The target was thioredoxin.

Target sequence: MSQNELKFTNETINSATNVLVAVKATWCGPCQTLTPILEELQSEGHPIYLLDADEHGDFVGMNAIRSVPTMIVFRNGQEVTRTSGLKTKEEIVQLLNKE

Starting binder sequence: DLREALERLFREFARFLRRNSRSEKLHRGARTIFLLIYNAAKAGEELDLESFNPSGPGVSPEFRRRLRRYIRRLHRRIKRALRRQ

Here is the predicted structure of the unmutated complex.
């Protein structure tokens, strides 16, 4: 179980002023390209959590996730935007900063 | 009943994956893939077929084409089962 998944809870979302949750899967080709980009941003201090869909079926169900990869931005416990598919590093930062 | 119909569709899909690919990642992911398709069908949304573009050992171009065709059909079958409710 990865460090990112061990720390993730509903409290993480509810207590965060701004957080991006990326849902991915090991069988997902595009996810292989996206993961290192997300990890780089995470290491730079961006509030990003990576969840494996095969280990977080409840999150997939509760958030009506229809595809992987999917990124959802929560602010103060509320979803403010989501996107699916590959994104560039710059596009991901824009999601986190979007009004 | 809906639950029985969905479980039958899932078992058929899991069997298709086992018969047509050696990818253990796909076999372990069968329930998640089914859930993604179910969520799309329930929302009345089209499928994002790029989500179902697997890679790695045991995933041939021919298998990818068969998978995408199967998933489109599965999406329609789930939608039909939901409408009967």
């Amino acid at each position: 179980m990865s460090q990112n998944e061990l720390k993730f809870t509903n409290e993480t979302i509810n207590s965060a002023t701004n957080v991006l949750v990326a849902v991915k899967a090991t069988w997902c080709g595009p996810c292989q390209t996206l993961t290192p980009i997300l990890e780089e941003l995470q290491s730079e201090g961006h509030p990003i959590y990576l969840l494996d869909a095969d280990e977080h079926g409840d999150f997939v169900g509760m958030n009506a996730i229809r595809s992987v990869p999917t990124m959802i931005v929560f602010r103060n416990g509320q979803e403010v935007t989501r996107t699916s598919g590959l994104k560039t590093k710059e596009e991901i930062v824009q999601l986190l900063n979007k009004e | 009943d809906l639950r029985e119909a969905l479980e039958r569709l899932f078992r058929e899909f899991a069997r298709f994956l086992r018969r047509n690919s050696r990818s253990e990642k796909l076999h372990r992911g069968a329930r998640t893939i089914f859930l993604l398709i179910y969520n799309a069908a329930k929302a009345g949304e089209e499928l994002d077929l790029e989500s179902f573009n697997p890679s790695g050992p045991g995933v041939s171009p021919e298998f990818r084409r068969r998978l995408r065709r199967y998933i489109r059909r599965l999406h329609r079958r789930i939608k039909r089962a939901l409408r009967r409710q």

All structures and outcomes described here were predicted computationally, and none was measured experimentally.

Round 1 combined R28A, N39D, E45K and N53D. Binder Arg28 had grazed target Asp54, Glu45 had rested against target Arg66, and Asn53 had shared a backbone hydrogen bond with target Gly29. Asn39, in binder helix 2, had hydrogen-bonded to the backbone of target Val60 and Ile65. The variant was predicted to bind less favorably than the starting design, which remained the current lead. Asp39 lost both bonds, plausibly because a carboxylate cannot donate to backbone carbonyls, although no mutation was isolated.

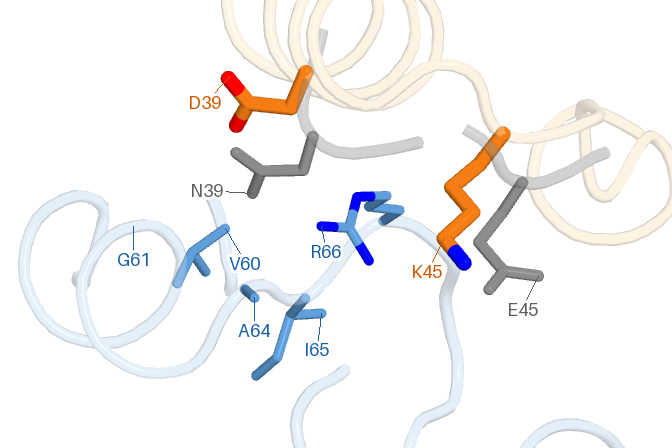
N39D and E45K near target Val60, Ile65 and Arg66, with old side chains gray, new ones orange and target residues blue. Throughout, dashed lines are the polar contacts of just the one model drawn; the discussion ignores those that don't recur across predictions.

Round 2 tested E45Y, at the binder loop position beside target Arg66. The mutation left predicted binding essentially as it was and was not retained. Tyr45 also lay against Arg66, suggesting that this contact did not require a negative charge.

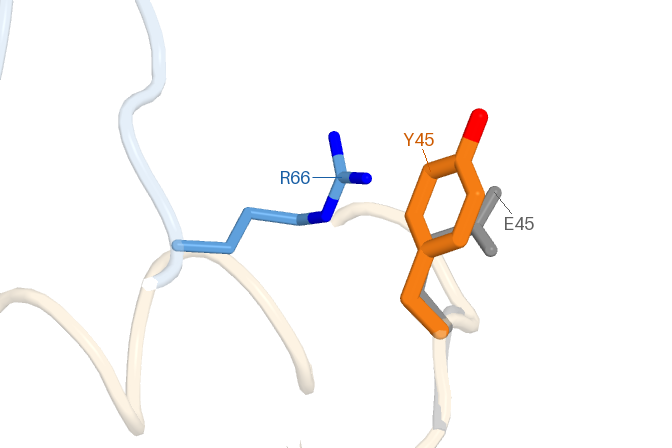
E45Y beside target Arg66.

Round 3 introduced E50I, where the binder's loop glutamate had brushed target Pro30. Modelled binding appeared unaffected, and the lead stood. Ile50 found no lasting partner, so its hydrophobic surface probably went unused.

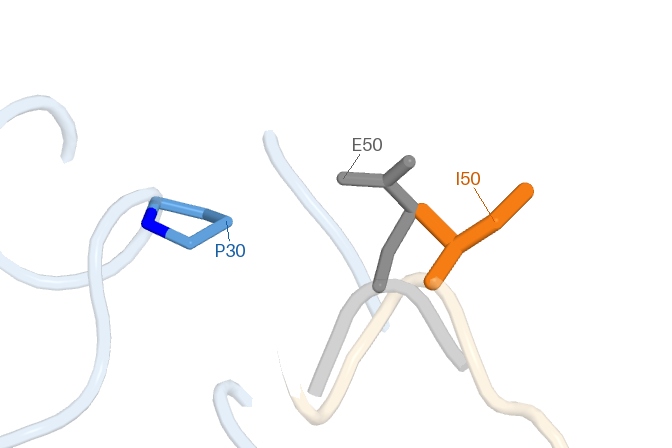
E50I near target Pro30.

In round 4, E45L replaced the binder glutamate adjoining target Arg66. Judged against the current lead, the predicted hold was neither firmer nor looser, and the mutation was dropped. Leu45 preserved the contact, as the aromatic tyrosine had.

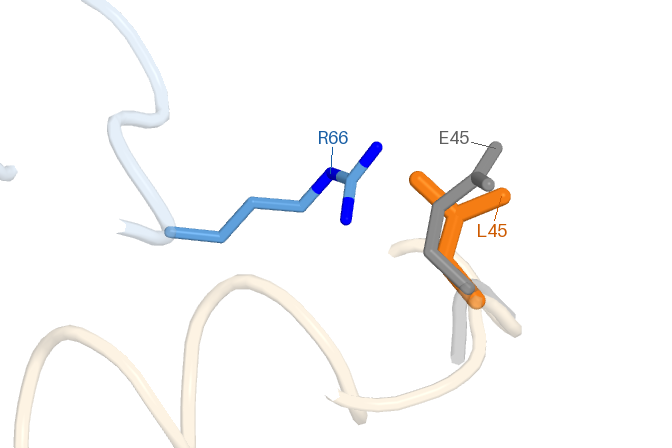
E45L beside target Arg66.

Round 5 combined T32I, G44D, E45D and F63W. Thr32, in binder helix 2, had touched target Trp27, Ala53 and Asp54, hydrogen-bonding to the last. Binder Glu45 had met Arg66, while Gly44 and Phe63 had no stable contacts. The variant was computed to bind about as favorably as the lead and was set aside. Ile32 lost Trp27 and the hydrogen bond, while Asp45 formed a salt bridge with Arg66. These changes may have offset each other, or each mattered little.

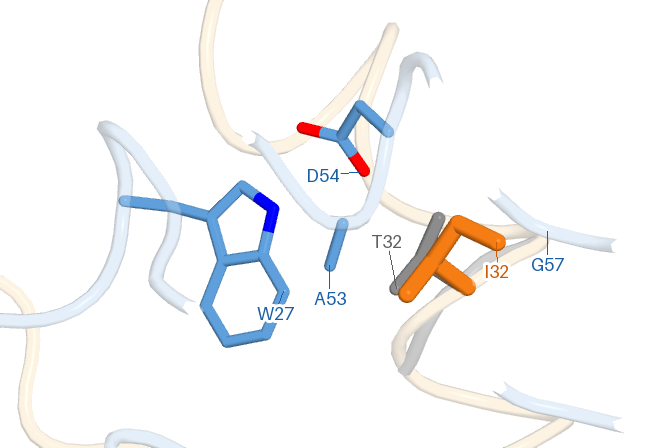
T32I among target Trp27, Ala53, Asp54 and Gly57.

Round 6 altered binder helix 2 with I33M, L36W, N39I and A40W. Ile33 had contacted target Trp27, and Leu36 had nestled between Trp27 and the target's Ile65–Val68 loop. Asn39 had supplied its hydrogen bonds, and Ala40 had adjoined Arg66. The set sharply reduced predicted binding and was discarded. Trp36 reached target Val60 and bonded to the Ile65 backbone, but Ile39 could not hydrogen-bond, and binder Thr32 lost its packing against Ala53 and Asp54. The added bulk may have displaced the helix.

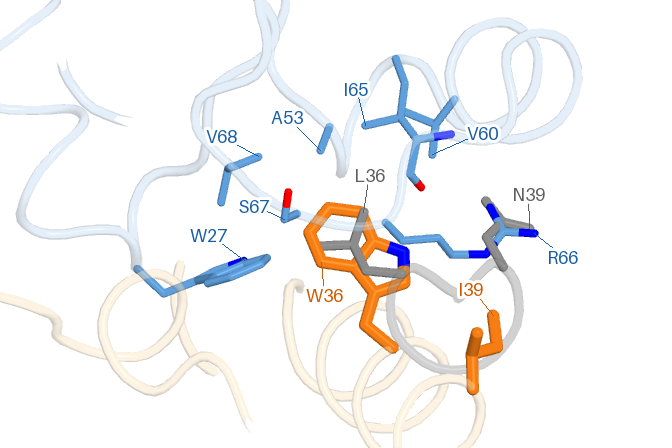
L36W and N39I near target Trp27, Val60 and the Ile65–Val68 loop.

Round 7 tested K25Q in binder helix 2, where lysine had lain against target Thr26 and Trp27. Computed binding appeared unchanged, and the lead was kept. Gln25 retained only Thr26, and binder Leu36 also lost Trp27, suggesting that these particular contacts were dispensable.

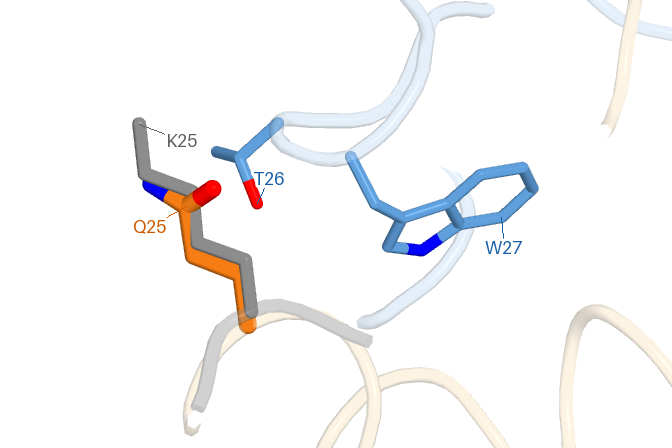
K25Q beside target Thr26 and Trp27.

Round 8 combined L36I, E45W, D48S and S51A. Binder Leu36 had bridged target Trp27 and the Ile65–Val68 loop, Glu45 had met Arg66, Asp48 had touched Ser67, and Ser51 had hydrogen-bonded to the Val68 backbone. The variant's predicted hold was looser than the lead's, and it was rejected. Ile36 kept only Trp27 and Arg66, Ser48 scarcely reached Ser67, and Ala51 lacked the bonding hydroxyl. Any of these losses along the target loop could have contributed.

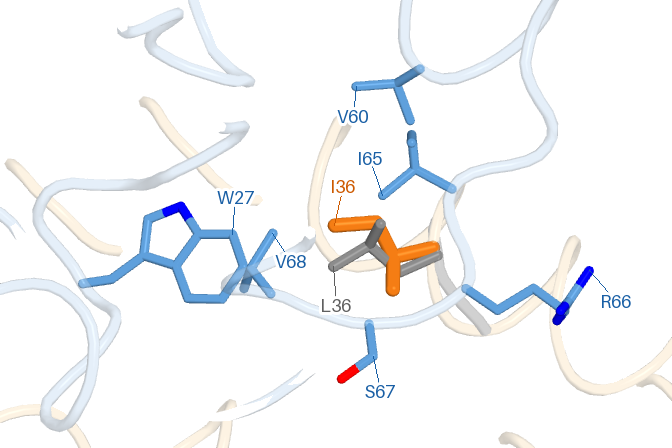
L36I between target Trp27 and the Ile65–Val68 loop.

Round 9 examined L36W alone, replacing the binder leucine between target Trp27 and Ile65–Val68. The variant was predicted to bind far less favorably than the lead and was abandoned. No reliable binding arrangement emerged. The indole was probably too large for this site, which could also account for round 6.

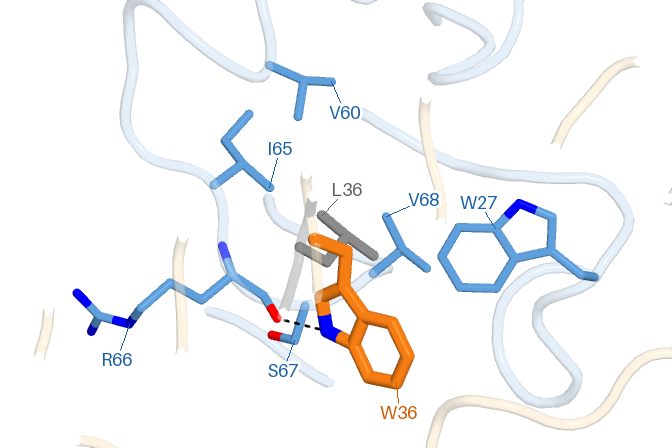
L36W with target Trp27, Val60 and Ile65–Val68.

In round 10, K25R replaced the binder lysine next to target Thr26 and Trp27. Its predicted effect on binding was negligible, so the lead stayed. Arg25 gave up Trp27 and hydrogen-bonded to the Thr26 backbone, without evident net benefit.

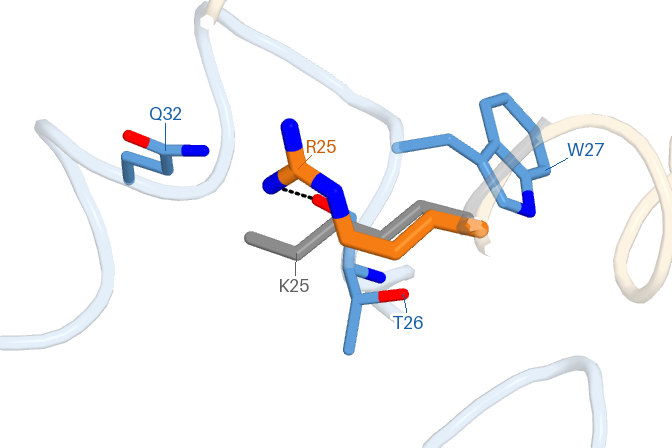
K25R near target Thr26, Trp27 and Gln32.

Round 11 tested S51T, where the binder's loop serine had touched target Ser67 and bonded to the Val68 backbone. With threonine present, modelled binding appeared unaffected, and the mutation was not adopted. Thr51 kept the bond, consistent with its retained hydroxyl, and reached target Trp27, but binder Asn53 lost its bond to Gly29.

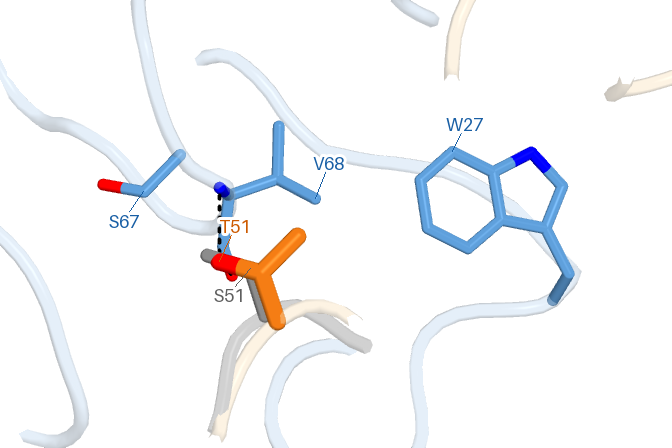
S51T among target Trp27, Ser67 and Val68.

Round 12 introduced A40S, at the binder helix position abutting target Arg66. The predicted hold matched that of the lead, which was retained. Ser40 made the same contact, and its hydroxyl gained no bond to the target.

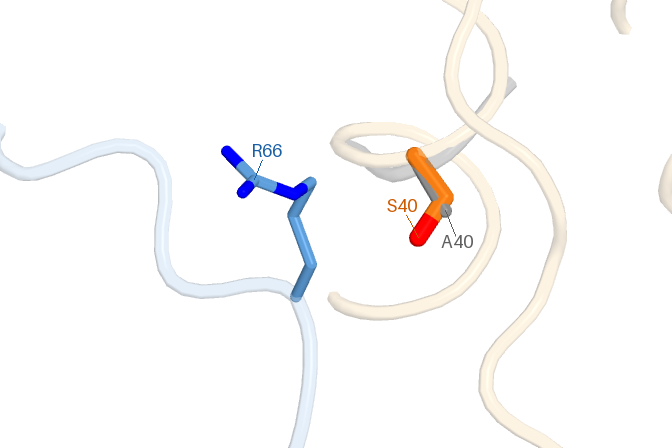
A40S beside target Arg66.

Round 13 tested L49M, at a binder loop residue with no persistent target contact. The variant was computed to bind more favorably and became the current lead. Met49 likewise made no stable contact. Binder Thr32 gained a hydrogen bond to the target Ala53 backbone, while Ser51 lost its packing against Val68 and Asn53 its bond to Gly29. These shifts did not clearly explain the gain, which may have been indirect.

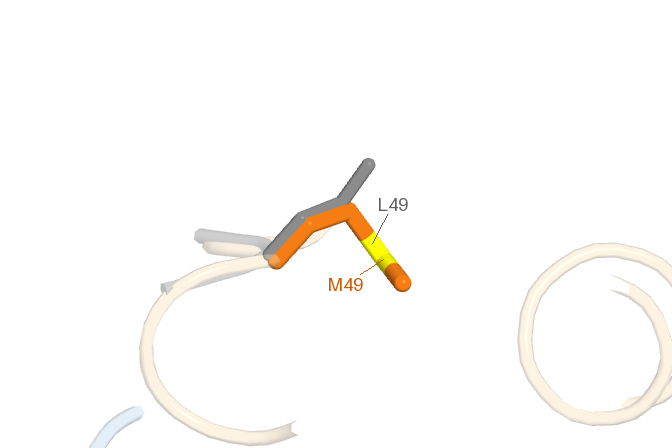
L49M, with no target residue close enough to be drawn.

In round 14, P54V replaced a binder loop proline that had grazed target Trp27. The mutation boosted predicted binding and was carried forward. Val54 still only skimmed Trp27, and binder Leu36 lost that contact. However, the contacts of Ser51 and Asn53 lost in round 13 returned, and binder Ser55 formed a backbone-to-backbone hydrogen bond with Trp27. Removing the proline ring may have freed the loop to align with the target's main chain.

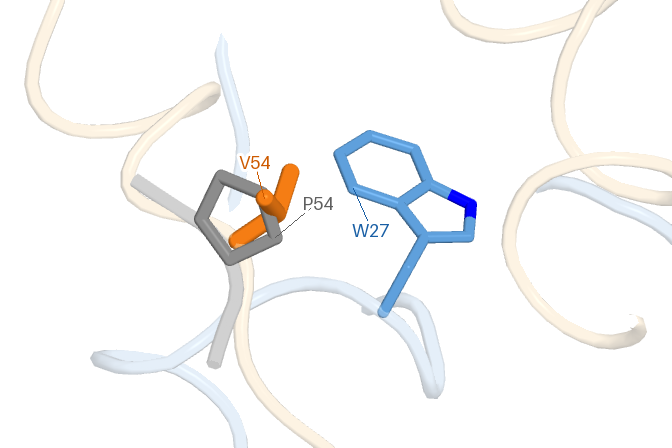
P54V beside target Trp27.

Round 15 combined L17V, K25A, A43Y and S55K. Leu17, in binder helix 1, had no stable target contact, Lys25 had touched target Thr26, and Ala43 had brushed Arg66. Ser55 had bonded to the Trp27 backbone and to target Gln32. With these mutations, computed binding appeared enhanced, and all four entered the lead. Tyr43 packed against target Ala64, while Lys55 kept the Trp27 bond, lay against Gly29 and bonded to Gln32 through main-chain atoms. Binder Val54 settled onto Trp27, whereas Ala25 made only glancing contacts and Val17 none. The added packing may have helped, but no single mutation could be credited.

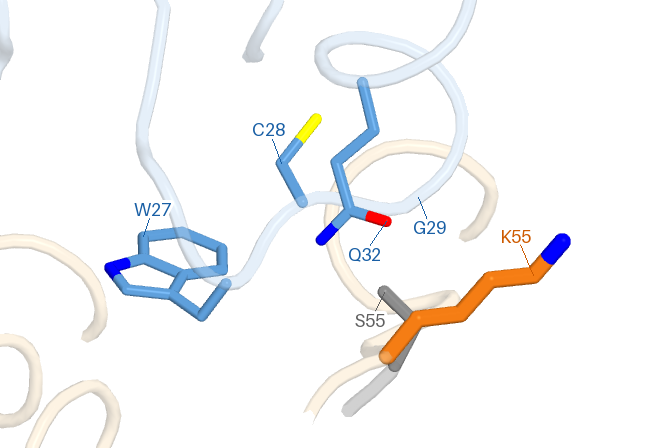
S55K near target Trp27, Cys28, Gly29 and Gln32.

Round 16 tested R83A in binder helix 3, where arginine had no steady contact with the target. The predicted hold was neither firmer nor looser, and the lead stood. Ala83 also lay outside the interface, which probably explained the result.

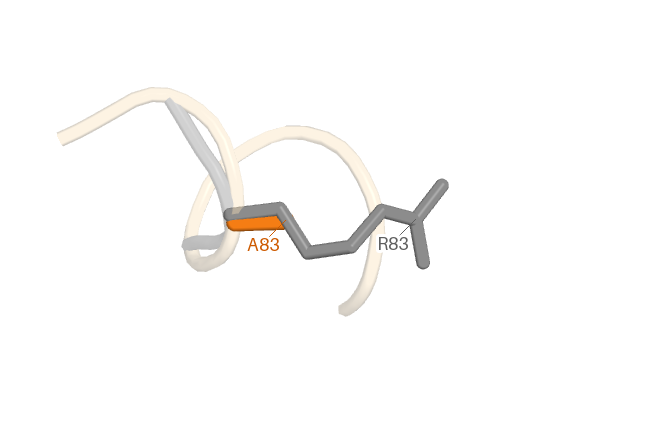
R83A, with no target residue within drawing range.

Round 17 introduced T32Y. Binder Thr32 had touched target Trp27 and hydrogen-bonded to Asp54 and the Ala53 backbone. The variant was predicted to bind far less favorably than the lead and was discarded. Tyr32 reached target Gly57 and bonded to the Asp54 backbone, but lost Trp27 and both original bonds, while binder Leu36 lost Ser67 and regained Trp27. Since isoleucine had been tolerated in round 5, albeit alongside other mutations, bulk seemed a likelier cause than lost bonds alone.

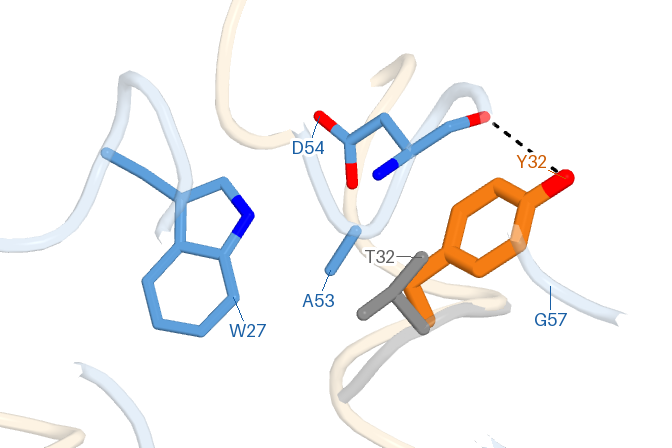
T32Y among target Trp27, Ala53, Asp54 and Gly57.

Round 18 tested E45K alone, reversing the binder's charge next to target Arg66. Predicted binding remained about the same, and the mutation was not kept. Lys45 still lay against Arg66, suggesting that charge mattered little here and that the loss in round 1 arose elsewhere.

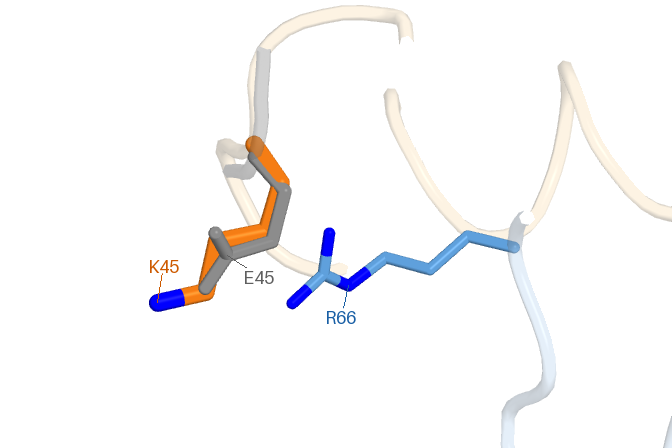
E45K beside target Arg66.

The best design was the round 15 lead, carrying L17V, K25A, A43Y, L49M, P54V and S55K. It had a confidently modelled interface and was predicted to bind far more favorably than the starting design.

Final binder sequence: DLREALERLFREFARFVRRNSRSEALHRGARTIFLLIYNAAKYGEELDMESFNVKGPGVSPEFRRRLRRYIRRLHRRIKRALRRQ

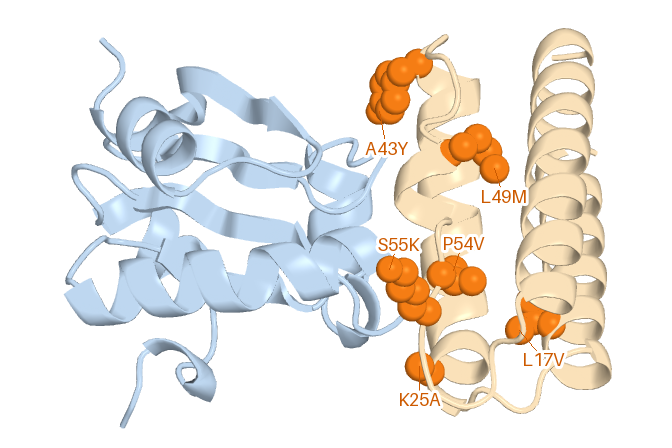
The final complex, with the target pale blue, the binder pale orange and side chains that differ from the start as orange spheres.

Overall, the predictions favored a binder whose helix 2 and following loop covered target Trp27 and the Ala64–Val68 loop. On the helix, they favored leucine at 36, a compact residue such as threonine at 32 and, less certainly, asparagine at 39 to bond with the target backbone. Hydrophobic Leu26 and Ile33 covered Trp27, and Leu35 met Val60. In the binder loop, they favored a small hydroxyl-bearing residue at 51, methionine at 49 and valine over proline at 54, with the main chain at 53 and 55 bonding to target Gly29 and Trp27. Tyr43 and Lys55 were favored only as part of a group, and positions 25 and 45 tolerated varied side chains. The predictions argued most strongly against large aromatic residues at 32 and 36, and more tentatively against removing the hydrogen-bonding groups at 39 and 51.